User: The target is a plasmid stabilisation system protein from Acetobacteraceae: MAYRLTRTAEDQIDALLLDSARDHGLEAAGRYGQLILTVMAALGEEPQMIGSAEVPRLPGIRAYPTRLARQRVEPTRRVASPRHLVIYRLAADGVVEILGLVHDRMVLSRAARRIVRTTDRG
The starting minibinder is: MEEDDELEEFLEELIRFFEKNFNDFEGRFIAKIIELALAEYRGSSHEDGKESRKKVLSFLIDFLDAFAEETGNPEIEKVLKRVEKMKDR

Co-folded model of the target and the binder:
């Protein structure tokens, strides 16, 4: 396994799962959790996989839209309309560092910059 | 019956197990999923107790089955068998 999470990323995933369970039920939270794990594992194996891109004006910071990984999950366990992007970087030791999540209604560069600043300050 | 207390104690044991026996994010992640299931169970009404128990355990079986298949981790398969036994009780 070639990825690790920051505290910010772990907190944001926890919040996503809690919100999903509250708004759409336990089964929805489980599917979203599986999708997020699948994306992180895939990024750990292939940091520049198709669909990922560098975040504008944040050198070395990359984003992957979770909707592009739907088909990596079995049809009965898929999230219908995933709305988050995973923000990450490839660390100097070759491990993918998961920095956080951005909802697709946010301005990507602004939200990712906030995540990076929070990570560097803590 | 004391079924509610038994399931809560079982889920709390699993949470502690995954938090202590996995040294990485995967254990904390599974523990978080179980915490969500426990919260769902605690939020159910008295009349929904047996259905809520069945729903929670079925959810956990499905989740752990998928996770064990993806990782091949025999410790997760052992836990899956315990959850299946709990559902059968």
């Amino acid at each position: 396994m070639a990825y690790r999470l920051t505290r910010t990323a772990e907190d944001q995933i926890d919040a996503l799962l809690l919100d999903s369970a509250r708004d759409h039920g336990l089964e929805a939270a489980g599917r979203y959790g599986q999708l997020i794990l699948t994306v992180m594992a895939a990024l750990g194996e292939e940091p520049q996989m198709i669909g990922s891109a560098e975040v504008p004006r944040l050198p070395g910071i990359r984003a992957y839209p979770t909707r592009l990984a739907r088909q990596r999950v079995e049809p009965t366990r898929r999230v219908a309309s995933p709305r988050h992007l995973v923000i990450y970087r490839l660390a100097a030791d070759g491990v993918v560092e998961i920095l956080g999540l951005v909802h697709d209604r946010m301005v990507l560069s602004r939200a990712a910059r906030r995540i990076v600043r929070t990570t560097d300050r803590g | 019956m004391e079924e509610d207390d038994e399931l809560e104690e079982f889920l709390e044991e699993l949470i502690r197990f995954f938090e202590k026996n996995f040294n990485d994010f995967e254990g904390r992640f599974i523990a978080k999923i179980i915490e969500l299931a426990l919260a769902e169970y605690r939020g159910s009404s008295h009349e929904d107790g047996k259905e809520s128990r069945k729903k929670v355990l079925s959810f956990l079986i499905d989740f752990l089955d998928a996770f064990a298949e993806e990782t091949g981790n025999p410790e997760i398969e052992k836990v899956l068998k315990r959850v299946e036994k709990m559902k059968d009780r």
Where do they meet?

Reply: The binder's second and third helices cover a largely helical target surface, with hydrophobic Leu17, Leu18, Leu26 and Leu37, small Gly30 and Gly33, and charged Glu10 and Arg77. All structures and outcomes here are computed, not measured. Each step makes its swaps in the parent sequence, the best binder so far, and is compared with it.

User: Explain what Phe25Met/Glu70Tyr does to binding.

Reply: It impairs predicted binding. Binder Phe25 contacts target Leu5, Glu10 and Met40, whereas methionine keeps only Leu5. Tyr70 settles against target Thr38, which the glutamate only grazes, but the pair is dropped.

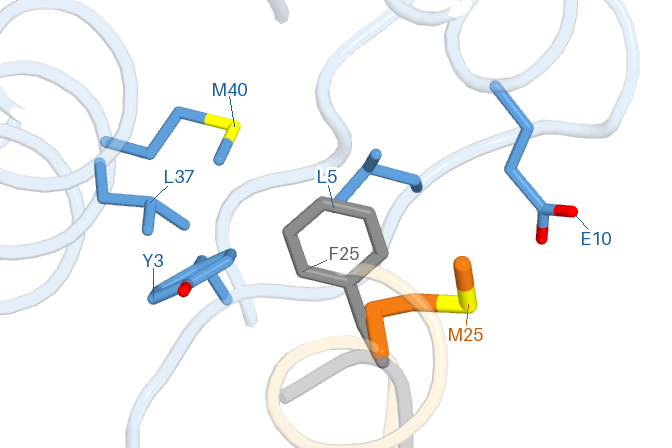
Phe25Met near target Leu5, Glu10 and Met40, with the old side chain gray, the new one orange and target residues blue. The close-ups each come from a single predicted structure, whose polar contacts are dashed; the text counts only contacts that most of the models share.

User: Does Glu40Lys/Phe63Tyr undermine what the parent does well?

Reply: Yes, severely, in the prediction, and no reliable pose emerges. In the parent, Glu40 rests on target Leu26 and Phe63 brushes target Gly30. Either the charge reversal or the added hydroxyl could be responsible.

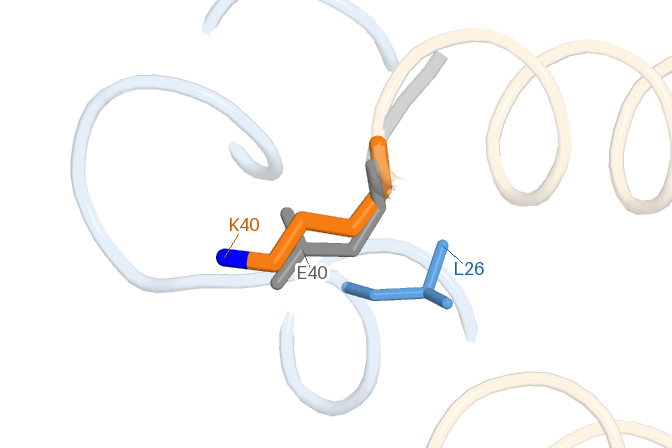
Glu40Lys beside target Leu26.

User: What verdict would you give Phe59Tyr/Asp65Leu?

Reply: Neutral; predicted binding is about flat, so the parent stays. Tyr59 keeps target Leu26 and Glu27 but loses Gly30. Binder Asp65 and Asp62 both lose salt bridges to target Arg77, perhaps offset by extra packing from binder Phe25 and Phe29.

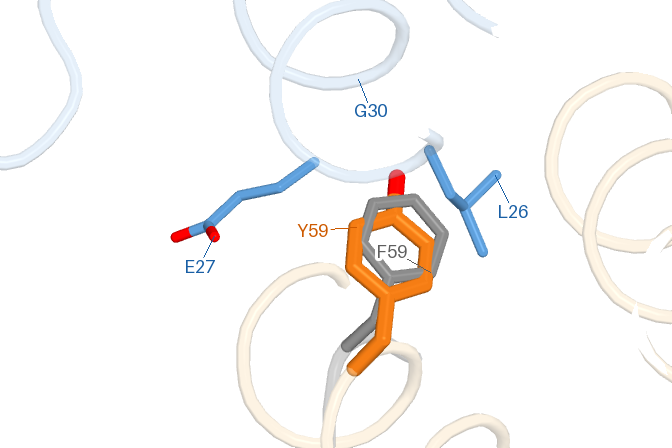
Phe59Tyr beside target Leu26, Glu27 and Gly30.

User: Is Asp24Lys/Glu69Leu likely to gain or lose affinity?

Reply: It is likely to lose affinity. Binder loop position 24 makes no lasting contact either way. Leu69 removes a negative charge near target Glu74, which ought to relieve repulsion, so the contacts don't explain the loss.

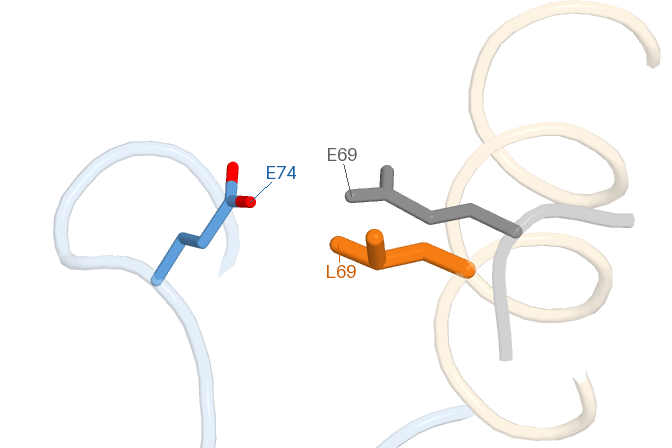
Glu69Leu near target Glu74.

User: What does Arg28Ala/Leu36Phe do?

Reply: It greatly impairs predicted binding, leaving the pose uncertain. Alanine cannot replace Arg28's salt bridge to target Glu10, and phenylalanine may fit poorly where binder Leu36 meets target Leu17 and Leu18.

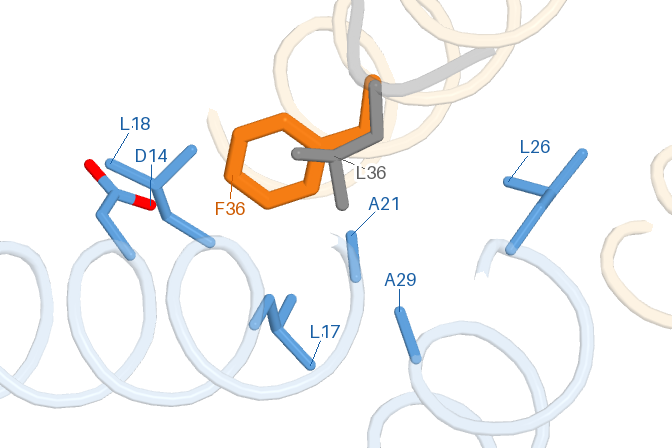
Leu36Phe near target Leu17 and Leu18.

User: Does Glu26Pro/Phe29Met undermine the parent?

Reply: No, it builds on its predicted binding and becomes the new parent. Pro26 reaches target Leu37, where the glutamate has no stable contact. Flexible Met29 keeps target Gly33 and trades Leu37 for Ile36. Binder Ile33 also gains target Leu17 and Ala29, so broader hydrophobic packing may explain the gain.

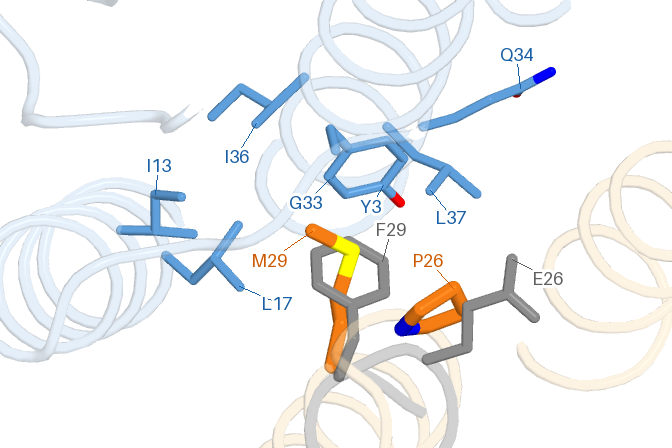
Glu26Pro/Phe29Met near target Gly33, Ile36 and Leu37.

User: What is your verdict on Phe59Ile/Asp65Tyr?

Reply: Unfavourable; predicted binding goes down. Ile59 holds target Leu26 and Glu27 but misses Gly30. Tyr65 only skims target Arg77, giving up the salt bridge, and binder Ala66 loses that arginine too.

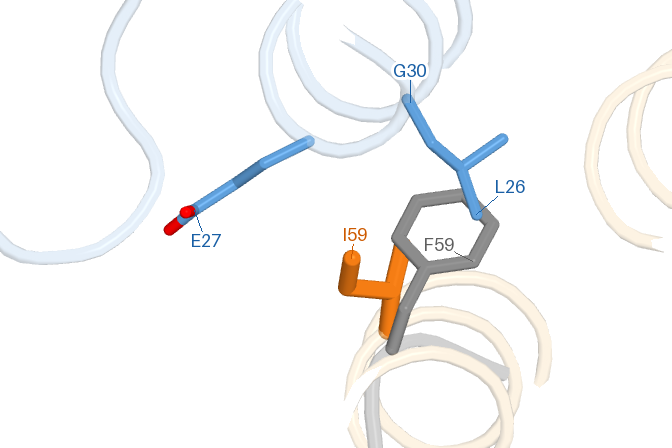
Phe59Ile beside target Leu26, Glu27 and Gly30.

User: Would Ser58Asp/Phe63Leu gain or lose affinity?

Reply: It is expected to gain, and both swaps are carried forward. Binder position 58 stays clear of the target, and Leu63 touches target Gly30 more lightly than phenylalanine does. The smaller side chain may let the helix settle, as binder Glu70 gains a hydrogen bond to target Thr38, though Ile33 loses target Ala29.

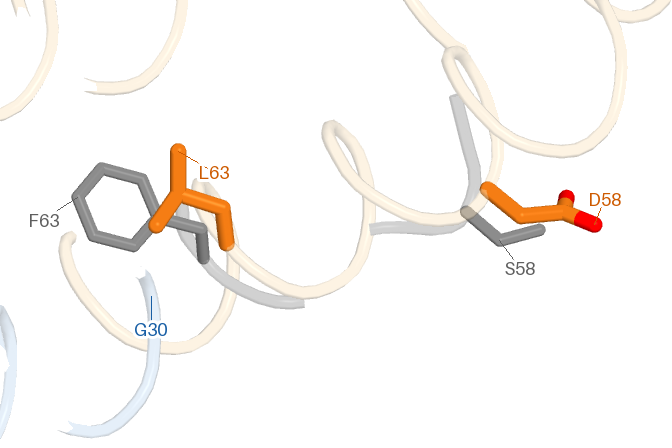
Ser58Asp/Phe63Leu with target Gly30.

User: Explain the effect of Ala39Lys/Phe59Met.

Reply: It sharply weakens predicted binding. Neither residue at binder position 39 engages the target. Met59 exchanges target Glu27 for Gly30, while binder Lys32, Ala66 and Phe67 each lose a contact, suggesting a wider disturbance.

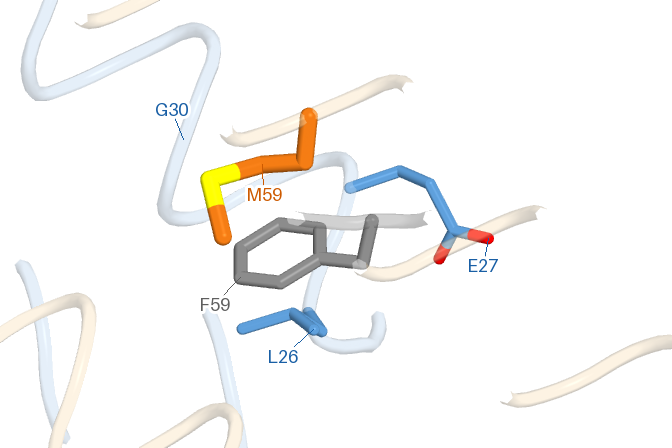
Phe59Met beside target Leu26, Glu27 and Gly30.

User: Does Ala37Tyr/Phe67Ser undermine the parent's binding?

Reply: Yes, heavily, according to the prediction, which finds no dependable pose. Tyrosine may crowd target Leu26, where binder Ala37 sits, and serine is too small to replace Phe67's cover over target Gly33, Gln34 and Leu37.

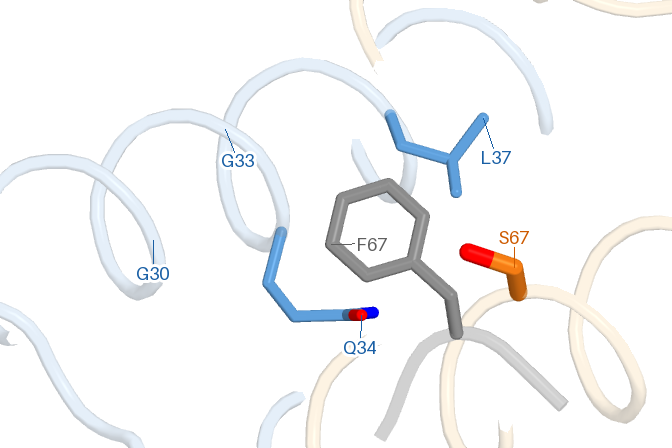
Phe67Ser near target Gly33, Gln34 and Leu37.

User: How would you judge Leu36Tyr/Glu70Leu?

Reply: Unfavourable; modelled binding falls. Tyr36 keeps target Leu17 and Leu18 and adds Ala21. Leu70 still lies against target Leu37 and Thr38 but cannot make the glutamate's hydrogen bond to Thr38, a plausible cost.

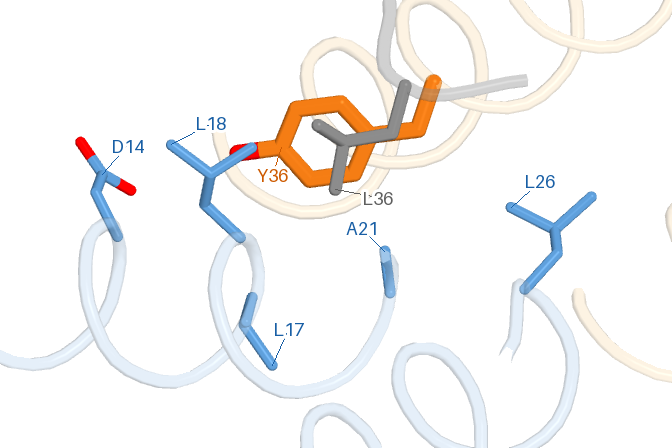
Leu36Tyr near target Leu17, Leu18 and Ala21.

User: Assess the affinity of Leu36Tyr/Glu69Leu.

Reply: It is likely to lose a great deal. Tyr36 again adds target Ala21. In this parent, Glu69 sits near target Glu74 but also forms a salt bridge with Arg77, so leucine sacrifices an attraction along with the repulsion.

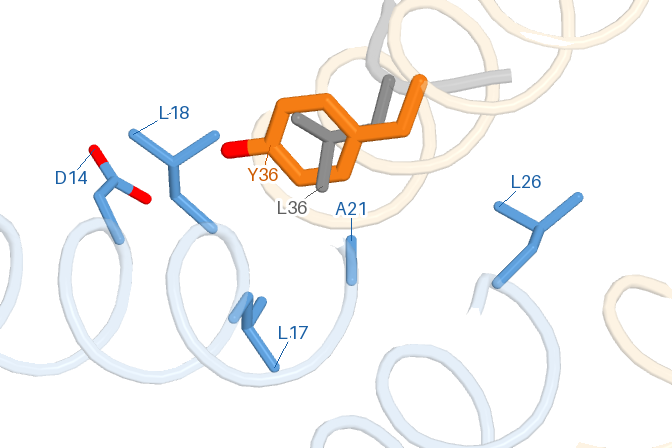
Leu36Tyr beside target Leu17, Leu18 and Ala21.

User: What does Phe25Pro/Val56Ile do to binding?

Reply: It enhances predicted binding, making this the parent. Pro25 keeps target Leu5 and adds Tyr3, while giving up Glu10, Ile13 and Met40. Ile56 just reaches target Leu26, which valine doesn't. These contacts hardly explain the gain, though proline may suit the start of the binder's second helix.

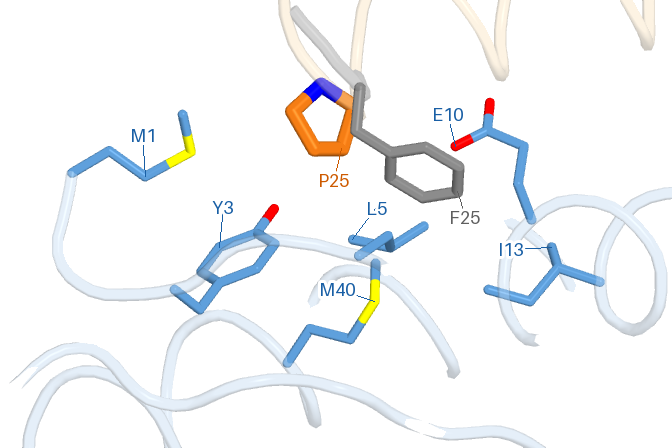
Phe25Pro near target Tyr3, Leu5, Glu10, Ile13 and Met40.

User: Does Asn21Glu/Phe59Met undermine that parent?

Reply: Yes, predicted binding declines. Position 21, in the binder's first helix, stays off the target. Met59 retains only target Leu26, losing Glu27 and Gly30, perhaps because it lacks the ring's broad face.

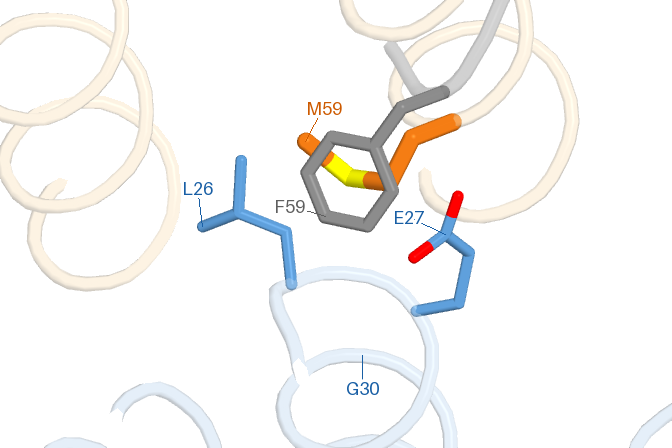
Phe59Met with target Leu26, Glu27 and Gly30.

User: What verdict does Phe59Met/Asp62Ser get?

Reply: Unfavourable; computed binding drops. Met59 loses target Glu27, and Ser62 abandons the salt bridge to target Arg77 for contact with Gly30 and Gln34. The binder also shifts, rearranging contacts along its second helix.

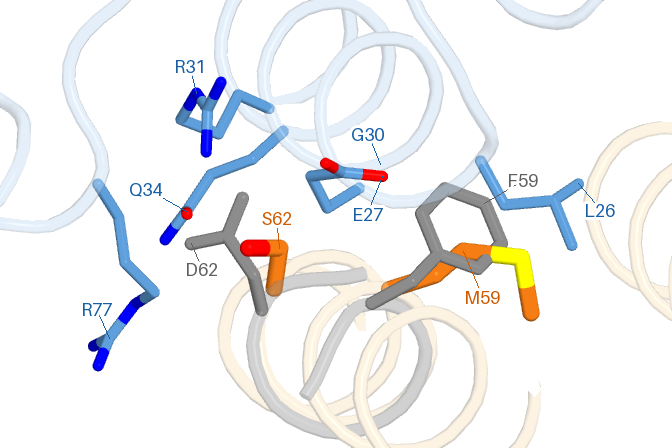
Phe59Met/Asp62Ser near target Leu26, Gly30, Gln34 and Arg77, with the old binder laid onto the new pose.

User: Is Glu40Leu/Phe59Met likely to gain or lose affinity?

Reply: A large loss is likely. Leu40 contacts target Leu26 as the glutamate does, but Met59 again misses target Glu27. Binder Ala66 and Phe67 also lose contacts, hinting that the third helix sits less well.

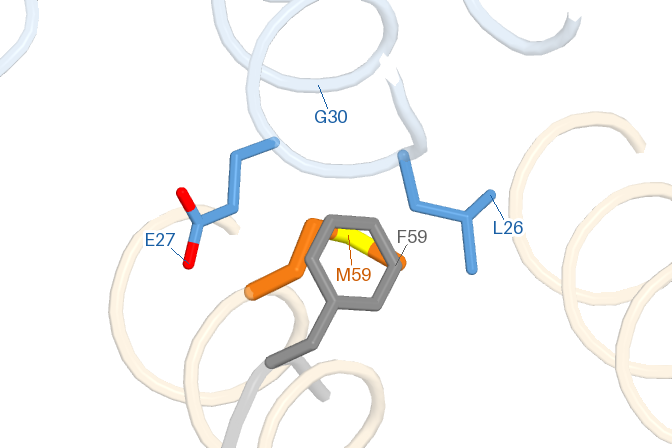
Phe59Met near target Leu26, Glu27 and Gly30.

User: Explain what Glu40Leu/Asp62Ser does.

Reply: It strongly impairs predicted binding. Leu40 keeps target Leu26 without finding another partner, while uncharged Ser62 merely brushes target Arg77. The missing salt bridge may contribute.

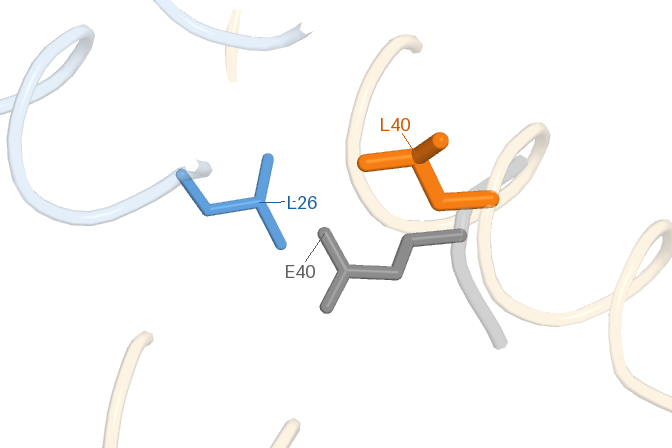
Glu40Leu beside target Leu26.

User: Does Ala37Leu/Phe59His undermine the parent?

Reply: Yes, predicted binding falls steeply. Binder Leu37 still meets target Leu26, but the more polar His59 loses target Leu26 and Gly30, keeping only Glu27. Extra bulk at 37 might crowd this corner.

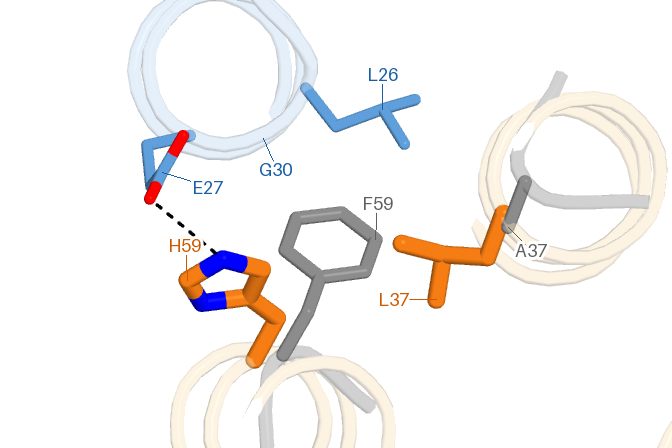
Ala37Leu/Phe59His near target Leu26, Glu27 and Gly30.

User: What is the verdict on Asp5Glu/Glu40Leu?

Reply: Unfavourable; predicted binding goes down. Binder position 5 has no persistent contact either way, and Leu40 preserves the one with target Leu26. The contacts offer no explanation, but every variant carrying Glu40Leu ranks below its parent.

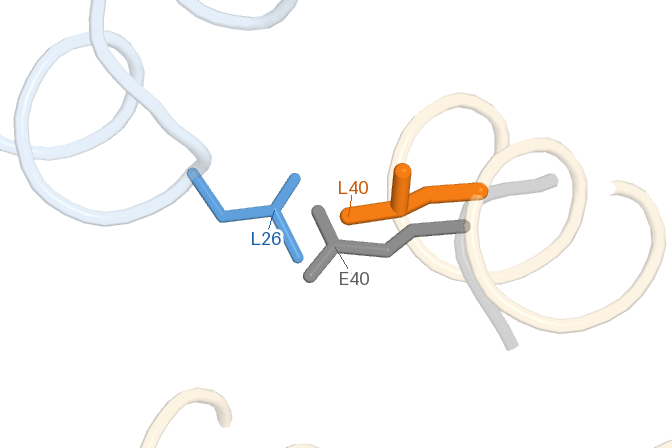
Glu40Leu next to target Leu26.

User: Which design comes out best?

Reply: The one combining Glu26Pro/Phe29Met, Ser58Asp/Phe63Leu and Phe25Pro/Val56Ile. Its modelled interface is confident, and it is predicted to bind far better than the start: MEEDDELEEFLEELIRFFEKNFNDPPGRMIAKIIELALAEYRGSSHEDGKESRKKILDFLIDLLDAFAEETGNPEIEKVLKRVEKMKDR

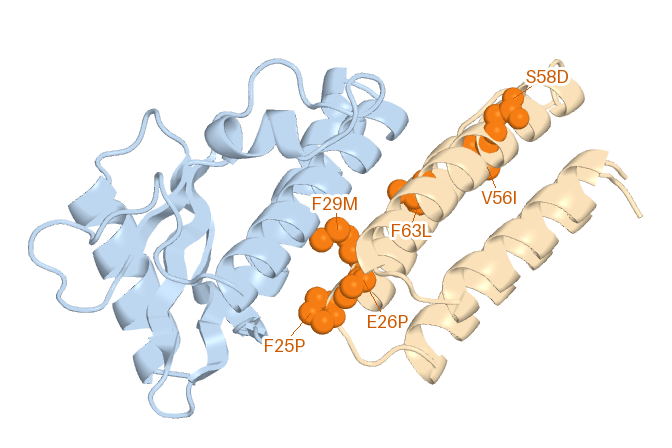
The final complex, with the target pale blue, the binder pale orange and side chains that differ from the start as orange spheres.

User: What does this target want from a binder?

Reply: The swaps come in pairs, so individual preferences are inferences. On the binder's second helix, the predictions favour compact or flexible nonpolar residues: Pro25 against target Tyr3 and Leu5, Pro26 against Leu37, Met29 against Gly33 and Ile36, and Ile33 and Leu36 around Leu17. On the third, they favour Leu63 and aromatic rings at 59, over target Leu26, Glu27 and Gly30, and at 67, over target Gly33, Gln34 and Leu37.

They also favour keeping the charged rim: binder Arg28 for target Glu10, Glu40 beside Leu26, Glu70 for Thr38, and Asp62, Asp65 and Glu69 around Arg77, although one variant loses both aspartate bridges at no net cost. They weigh against aromatics at binder position 36, larger residues at 37, non-aromatic or polar replacements such as methionine and histidine at 59, and leucine in place of the glutamates at 40, 69 and 70.